User: The target is Toxin ParE1/3/4: MSGHKVVYSEQAEKDLREIYEYIALTLLEPDIAKGQARRIMDAVVKLHHMPLRHQLYEKEPWRSKGLRVLPVDNYLVFYLPVEKQKTVAVVRIMYGGRNVEEQLLRTDTDK

The starting antibody Fv, numbered sequentially along each chain: VH: QVQLKESGPGLVAPSQSLSITCTVSGFSLTSNGINWVRQPPEKGLEWLGMIYSDGSAAYNSALKSRLSITKDNSKSQVFLKMNSLQTDDTARYYCAMFIFFYDSNYWGQGTLVTVSA VL: NIMMTQSPSSLAVSAGEKVTMSCKSSQSLLFPQAKDEILAWYQQKPGQSPKLLIYWASKRKSGVPDRFTGSGSGTDFTLTINSVQTEDLAVYYCHQIAGRRTFGGGTKLEIK

The two are predicted to dock like this:
Amino acid sequence: MSGHKVVYSEQAEKDLREIYEYIALTLLEPDIAKGQARRIMDAVVKLHHMPLRHQLYEKEPWRSKGLRVLPVDNYLVFYLPVEKQKTVAVVRIMYGGRNVEEQLLRTDTDK
Amino acid sequence: QVQLKESGPGLVAPSQSLSITCTVSGFSLTSNGINWVRQPPEKGLEWLGMIYSDGSAAYNSALKSRLSITKDNSKSQVFLKMNSLQTDDTARYYCAMFIFFYDSNYWGQGTLVTVSA
Amino acid sequence: NIMMTQSPSSLAVSAGEKVTMSCKSSQSLLFPQAKDEILAWYQQKPGQSPKLLIYWASKRKSGVPDRFTGSGSGTDFTLTINSVQTEDLAVYYCHQIAGRRTFGGGTKLEIK
């Protein structure tokens, strides 16, 4: 079937790097870091197929904007399917902690 | 509704291998990973390793050479294998799911494995 | 591997007293992106499986009494029981899940 093009925002790329660096360099567990990054990237690639299958984020304004959430282990991938362009924009990749909403409010979702 | 249940051999001779099955209900193994934890009698908890939703695994570095964790998604089962058992491997073995962003954490009841000649 | 060190290994107090126990990690558990610590506290009563009390260092799990408080940051963490009840007899473990999930050695609480 036709798939969506999946792209990472600059912030999402920075997010993934920060996750990797925390596990590899602060926790000193580089093999765990590589595995976690790989699992996140593999899950993101799969969004080219049926990107609307995951739940909308419950809180506004994100719900009305169509922001969706893909859990990968203890991390949350936030993405916007842009059906007009057959594109999935990965907006943020964050540890699923209590500060997720605050970080989303600081995120610029404009391209 | 999530339930985890361990099934193991009870008694194992030294130098033999241990095989334990964790059967999961109320949850799909393609969604989250499963952890193995053991507790020797009157001692603390020791994390053994885990299998992720994608089938990759991570292990306690001190035990890595003796451990193998695999799963069968269609049967909702996770398997722990540990080689070269010694008497100090006697413990209660648990499978567990650690999910914190939904205020959720699930443990099986554990299965006792005794390593004795 | 991250080492988790708990102290004391055991203590005994009278019901109603305040109890404080310590957990120290060999590496910082602060995740800068999350602005939070990836640390949990478990309670294990005799003959039972461990139960989650506190996660993210200070967030009580639903149903956990207010007398249980988690605090600390970086490498130093504390579990406090403000007024110990007889049902609090247990071993308490700290647990990190950021890397290879590691438990502390436990603190055994006895009630006089």

Advisor: Every structure and outcome here is a computer prediction, with no laboratory measurement behind it.

User: What happens with VH Y52->R, VH F101->Y and VL I38->K?

Advisor: Predicted binding is greatly reduced, so the starting design remains the reference. There, VH Y52 rests against target R39 and D73, VH F101 against target N74, L76 and G96, and VL I38 against target Y95. The candidate cannot be placed reliably, so its contacts are unknown. Putting positive charges into packing positions is a plausible cause.

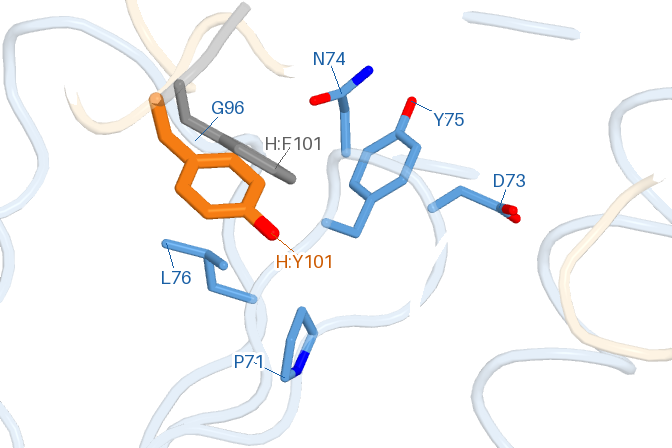
VH F101->Y near target N74, L76 and G96, with the old side chain gray, the new one orange and target residues blue. Only one of the repeated predictions is pictured each time, with dashes for its possible hydrogen bonds; the text goes by what most predictions agree on, which may be fewer bonds.

User: What about VL L30->A with VL Q33->E?

Advisor: Predicted affinity decreases sharply, with no dependable binding pose. VL L30 only grazes target Y22, but VL Q33 hydrogen-bonds to the backbone of target I93 and Y95. Glutamate has a similar shape but lacks the amide's hydrogen-bond donor and adds a charge, making it the likelier cause.

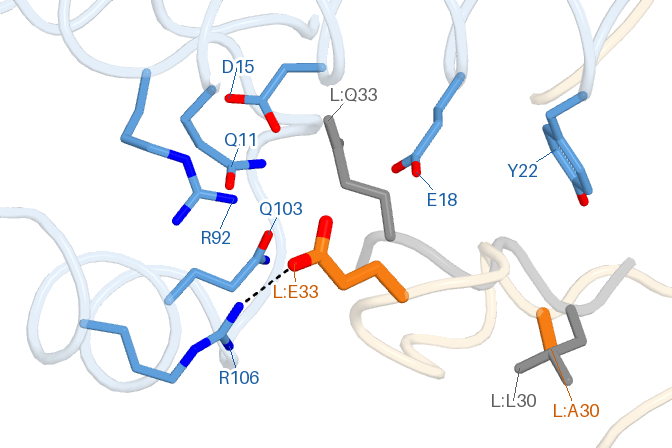
VL Q33->E and L30->A, with target residues including D15, E18, Y22 and Q103.

User: And VH F100->H with VL G99->R?

Advisor: These edits are expected to hurt badly. VL R99 gains a salt bridge to target E29 and a hydrogen bond to the target L27 backbone, but neighboring VL R100 loses its salt bridge to target D31, and VL L29 its backbone bond to target Y22. VH position 100 also stops brushing target Y95. The arginine may disturb more than it adds.

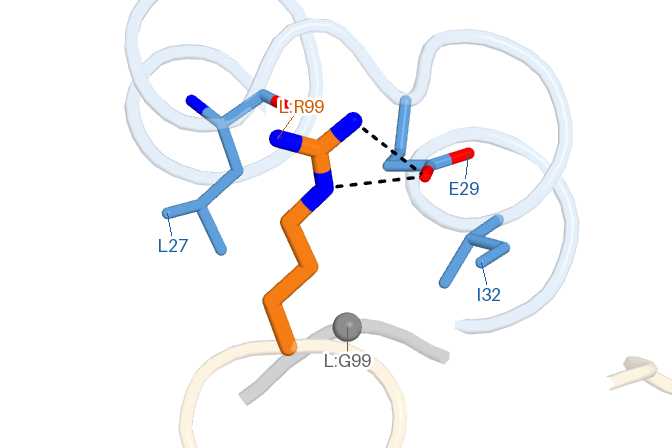
VL G99->R beside target L27, E29 and I32.

User: How do VL P32->I and VL D36->W fare?

Advisor: Predicted binding is reduced. The isoleucine loses proline's contact with target Y22. The tryptophan spreads over target Y95, G96, G97 and N99, but gives up aspartate's salt bridge to target R98. The broader coverage apparently fails to repay these losses.

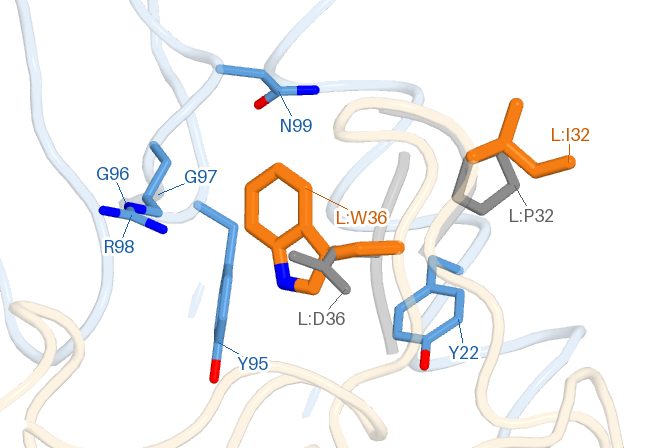
VL D36->W and P32->I, with target Y22 and Y95 through N99.

User: What do VH F101->Y and VL R101->Y do?

Advisor: Predicted affinity increases greatly, and this candidate becomes the reference. VH Y101 keeps a ring against target L76 and G96 while trading target N74 for V100. The backbones of VH F98 and F100 now bond to target N74, and VH Y102 meets target P71. VL R101 only skims target N74, and its replacement has no stable contact, so any benefit there may be indirect. VH F101->Y also appears in the first candidate, which shows how much accompanying edits matter.

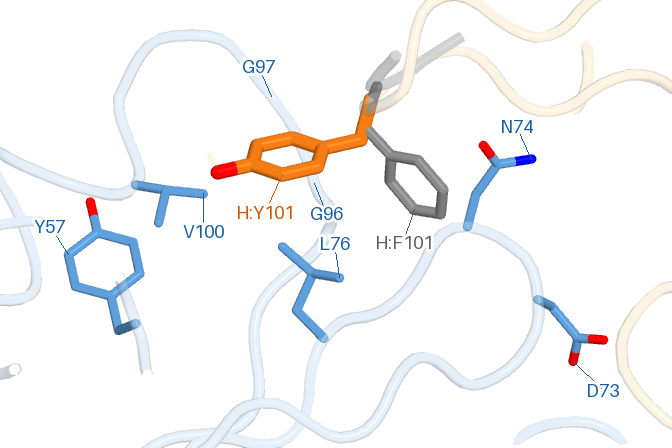
VH F101->Y among target residues including N74, L76, G96 and V100.

User: From there, what about VH Y101->V and VL D36->L?

Advisor: The pair is predicted to diminish binding severely. VH V101 touches target N74 and G96 but misses L76 and V100, probably for lack of reach. VL L36 lies against target Y95 and R98, but its nonpolar side chain cannot reproduce aspartate's salt bridge and hydrogen bond to that arginine.

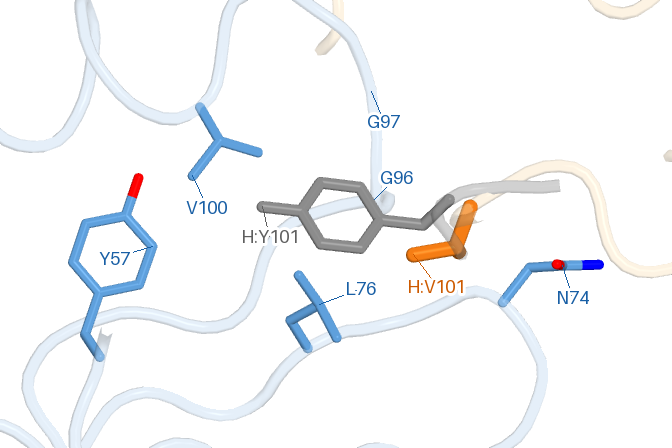
VH Y101->V with target residues including N74, L76, G96 and V100.

User: And VL Q33->P with VL K61->Y?

Advisor: Predicted affinity decreases. VL P33 settles against target I19 and Y22 and makes a backbone bond to target Y95, but glutamine's side-chain hydrogen bonds are gone. The new contacts seem only a partial substitute. Neither residue at VL position 61 steadily touches the target.

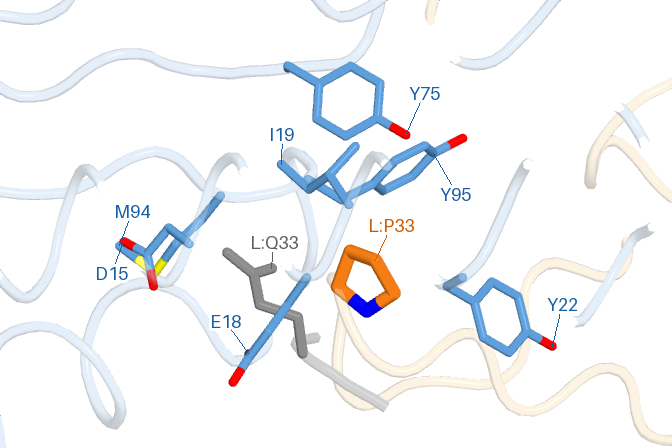
VL Q33->P near target I19, Y22, M94 and Y95.

User: What comes of VH A58->L, VH I99->D and VL I38->V?

Advisor: Predicted binding is improved, and all three edits enter the reference. VH L58 packs against target I32, which alanine hardly reaches. VH D99 drops isoleucine's contact with target D73, while VL V38 preserves the packing against target Y95. VH S56 also regains a hydrogen bond to target R39. Better hydrophobic contact is a reasonable explanation, though no edit is isolated.

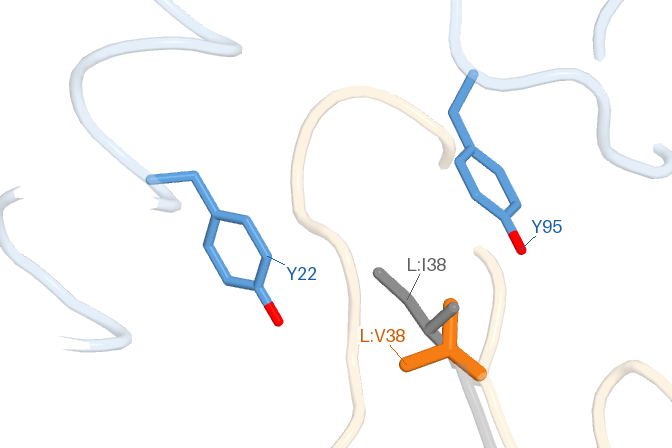
VL I38->V beside target Y22 and Y95.

User: How about VH D54->S, VH L58->N and VL Y101->V?

Advisor: This combination is expected to hurt. VH S54 still meets target R39, without a complementary charge, and VH N58 offers a polar amide to hydrophobic target I32. VL Y101 hydrogen-bonds to target N74 in the current reference, and valine loses that link. Any of these could contribute.

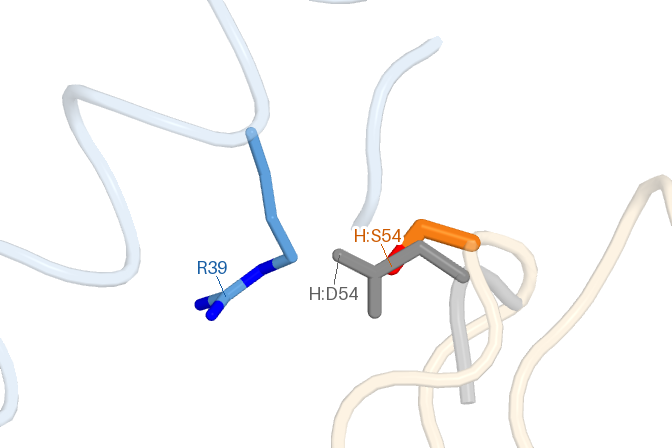
VH D54->S beside target R39.

User: What if the edits are VH L58->Y, VH Y101->R and VL D36->A?

Advisor: Predicted binding is reduced. VH Y58 keeps target I32 and adds a bond to the target D31 backbone. VH R101 shifts from target G96 toward P71, D73 and N74. VL A36 loses the salt bridge to target R98, and VL Q33 loses its bond to target Y95. Gains elsewhere seem not to offset a looser hold on that segment.

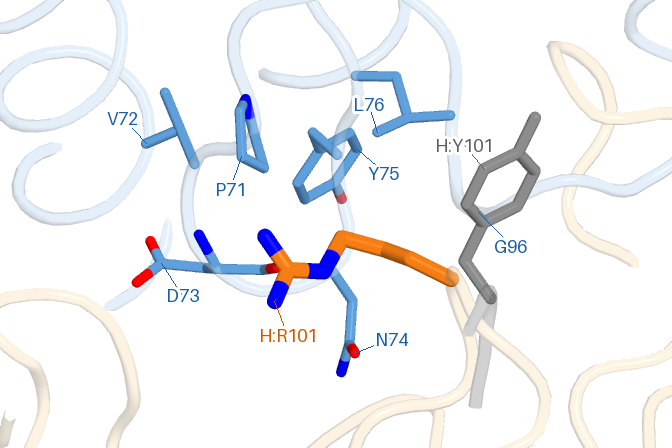
VH Y101->R with target P71 through L76 and G96.

User: And VL W56->Q with VL S58->Y?

Advisor: Predicted affinity decreases steeply. VL Q56 still touches target G97 and R98, while VL Y58 replaces serine's hydrogen bond to target R98 with packing. Such modest contact changes hardly explain the size of the drop, though tryptophan's broad face may cover this loop better than glutamine can.

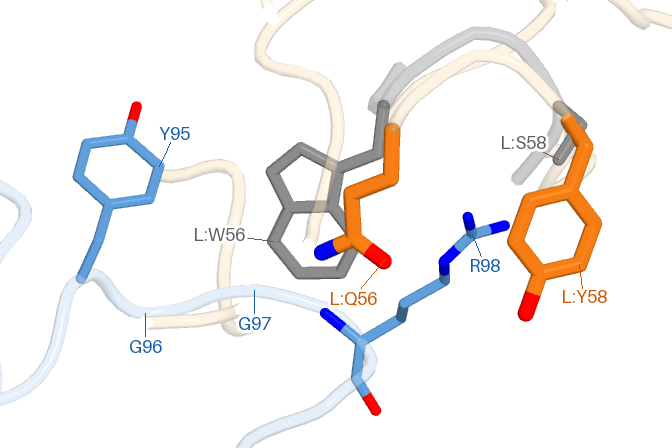
VL W56->Q and S58->Y beside target Y95 through R98.

User: What is the effect of VL F31->Y and VL A98->L?

Advisor: They are predicted to boost binding, making this candidate the reference. VL Y31 stays among target Y22, Y75 and Y95 and adds a hydrogen bond to target Y75. VL L98 meets target L27 as alanine does, with more hydrophobic surface to offer. Both build on existing contacts, and either could be responsible.

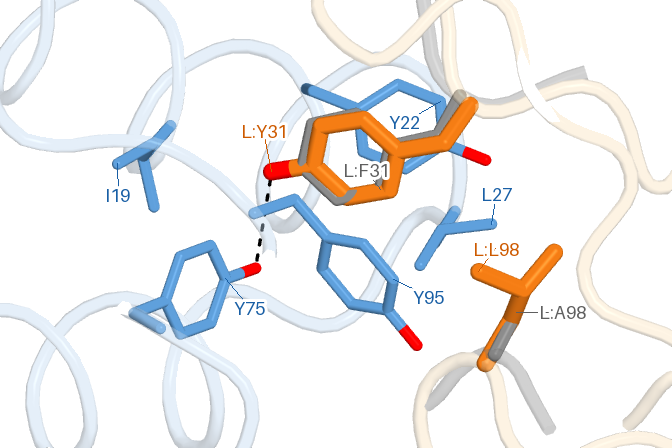
VL F31->Y and A98->L, with target I19, Y22, L27, Y75 and Y95.

User: How do VL A34->M and VL W56->R compare?

Advisor: Predicted binding is strongly reduced. VL M34 extends alanine's contacts to target M94, V100 and Q103, but VH Y101 loses target G96 and VL Y31 stops packing against target Y75, which suggests crowding. VL R56 loses the backbone hydrogen bond to target R98 and brings a positive charge beside it.

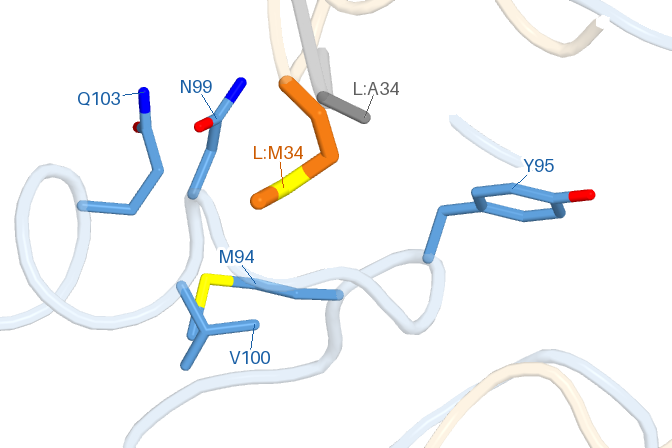
VL A34->M with target M94, Y95, N99, V100 and Q103.

User: What about VL A34->Q, K35->G and D36->S?

Advisor: Together they are expected to hurt considerably. VL Q34 bonds to the backbone of target G97 and R98, but VL G35 and S36 make no lasting contact. The backbone bonds to target N99 and the salt bridge to target R98 disappear. Removing VL K35's charge from beside target R106 apparently cannot compensate.

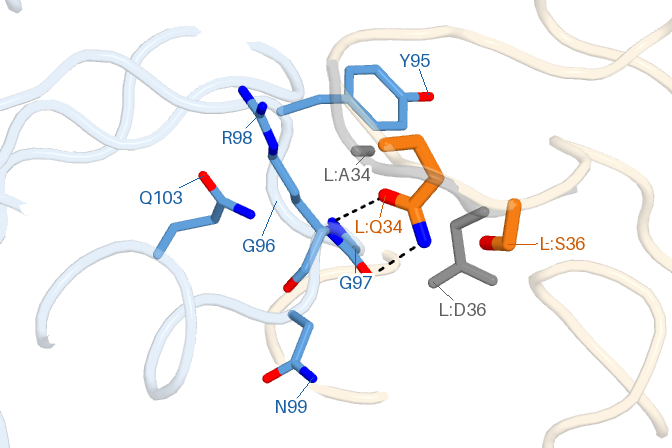
VL A34->Q and D36->S, with target Y95 through N99 and Q103.

User: And VH Y102->P with VL Q33->N?

Advisor: There is a large decrease in predicted affinity. Proline loses tyrosine's contact with target P71. VL N33 gives up the bonds to target I93 and Y95 and merely brushes target R98 and N99, while neighboring VL A34 loses its contacts too. Asparagine keeps the amide but is probably too short to place it.

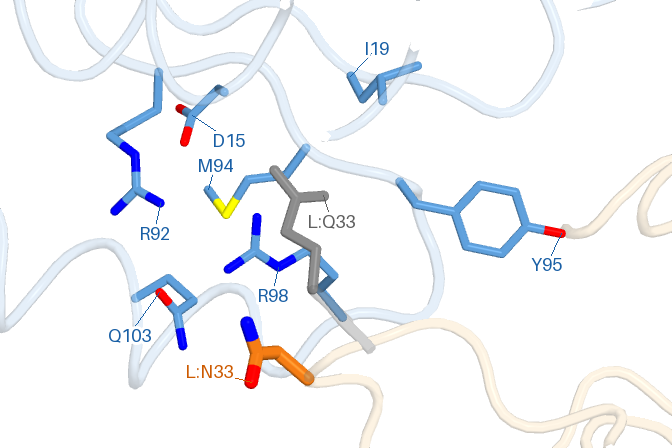
VL Q33->N near target residues including M94, Y95, R98 and Q103.

User: What if VH Y102->P comes with VL I97->F instead?

Advisor: That is predicted to diminish binding, though less severely. The target P71 contact again disappears, and VH Y101 leaves target G96, perhaps because proline reshapes the loop. VL position 97 has only marginal contact either way. The milder loss hints that VL Q33->N does additional harm in the previous candidate.

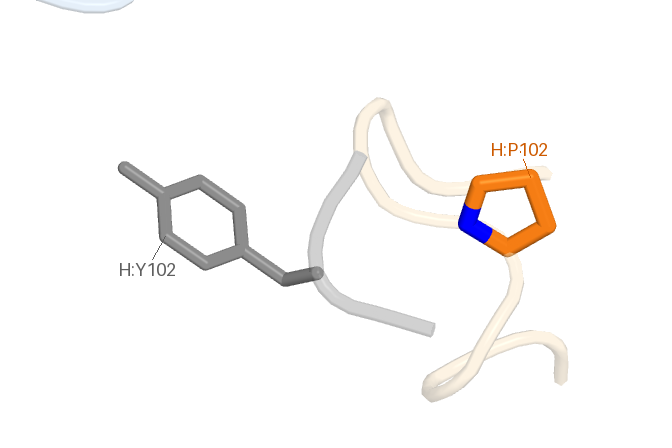
VH Y102->P, with the old binder laid onto the new pose and no target residue close enough to draw.

User: What happens with VH Y101->K, VL Y31->H and VL D36->N?

Advisor: Predicted binding is reduced substantially. VH K101 bonds to the target D73 backbone but loses target V100. VL H31 retains target Y22 and Y95 but loses Y75. VL N36 keeps the hydrogen bond to the target R98 backbone without the salt bridge. Each replacement seems to do only part of its predecessor's job.

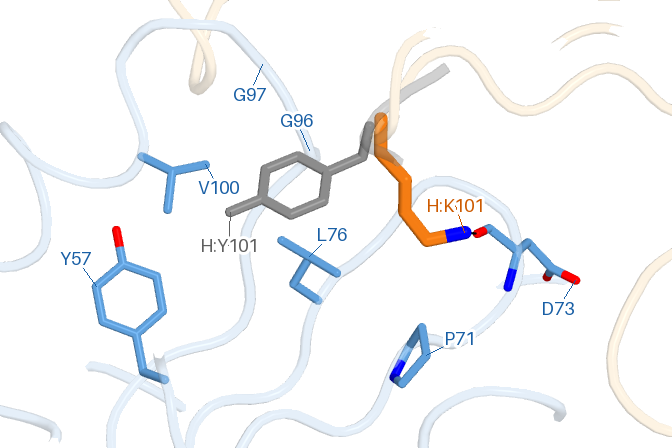
VH Y101->K with target residues including D73, L76, G96 and V100.

User: Which design comes out best, and what does this target want from a binder?

Advisor: The best is the reference carrying VH A58->L, I99->D and F101->Y with VL F31->Y, I38->V, A98->L and R101->Y. Its predicted binding is greatly improved over the start, and its interface is modelled with confidence.

Its sequence: VH: QVQLKESGPGLVAPSQSLSITCTVSGFSLTSNGINWVRQPPEKGLEWLGMIYSDGSALYNSALKSRLSITKDNSKSQVFLKMNSLQTDDTARYYCAMFDFYYDSNYWGQGTLVTVSA VL: NIMMTQSPSSLAVSAGEKVTMSCKSSQSLLYPQAKDEVLAWYQQKPGQSPKLLIYWASKRKSGVPDRFTGSGSGTDFTLTINSVQTEDLAVYYCHQILGRYTFGGGTKLEIK

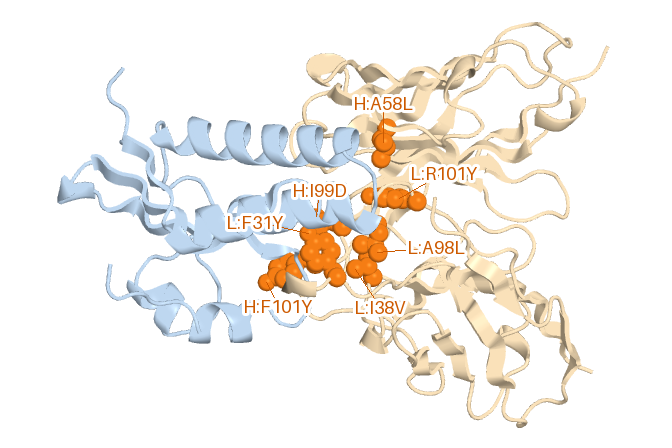
The final complex, with the target pale blue, the binder pale orange and side chains that differ from the start as orange spheres.

The predictions favor a precise hold on target I93 through N99. That means glutamine at VL 33 to reach the backbone, small alanine at VL 34, and VL D36, W56 and S58 supplying negative charge, an aromatic face and a hydrogen bond around target R98. Every candidate replacing VL D36 fares worse, although edits always come in groups, so individual roles remain inferences.

They also favor tyrosines at VL 31 among target Y22, Y75 and Y95, at VH 101 against target L76 and G96, and at VH 102 against target P71. Aliphatic side chains suit VH 58, VL 38 and VL 98, facing target I32, Y95 and L27 respectively.

The predictions argue against putting positive charges into packing positions, replacing the contacting aromatics, introducing prolines into contact loops, or gaining new contacts at the expense of the hydrogen bonds and salt bridge around target Y95 and R98.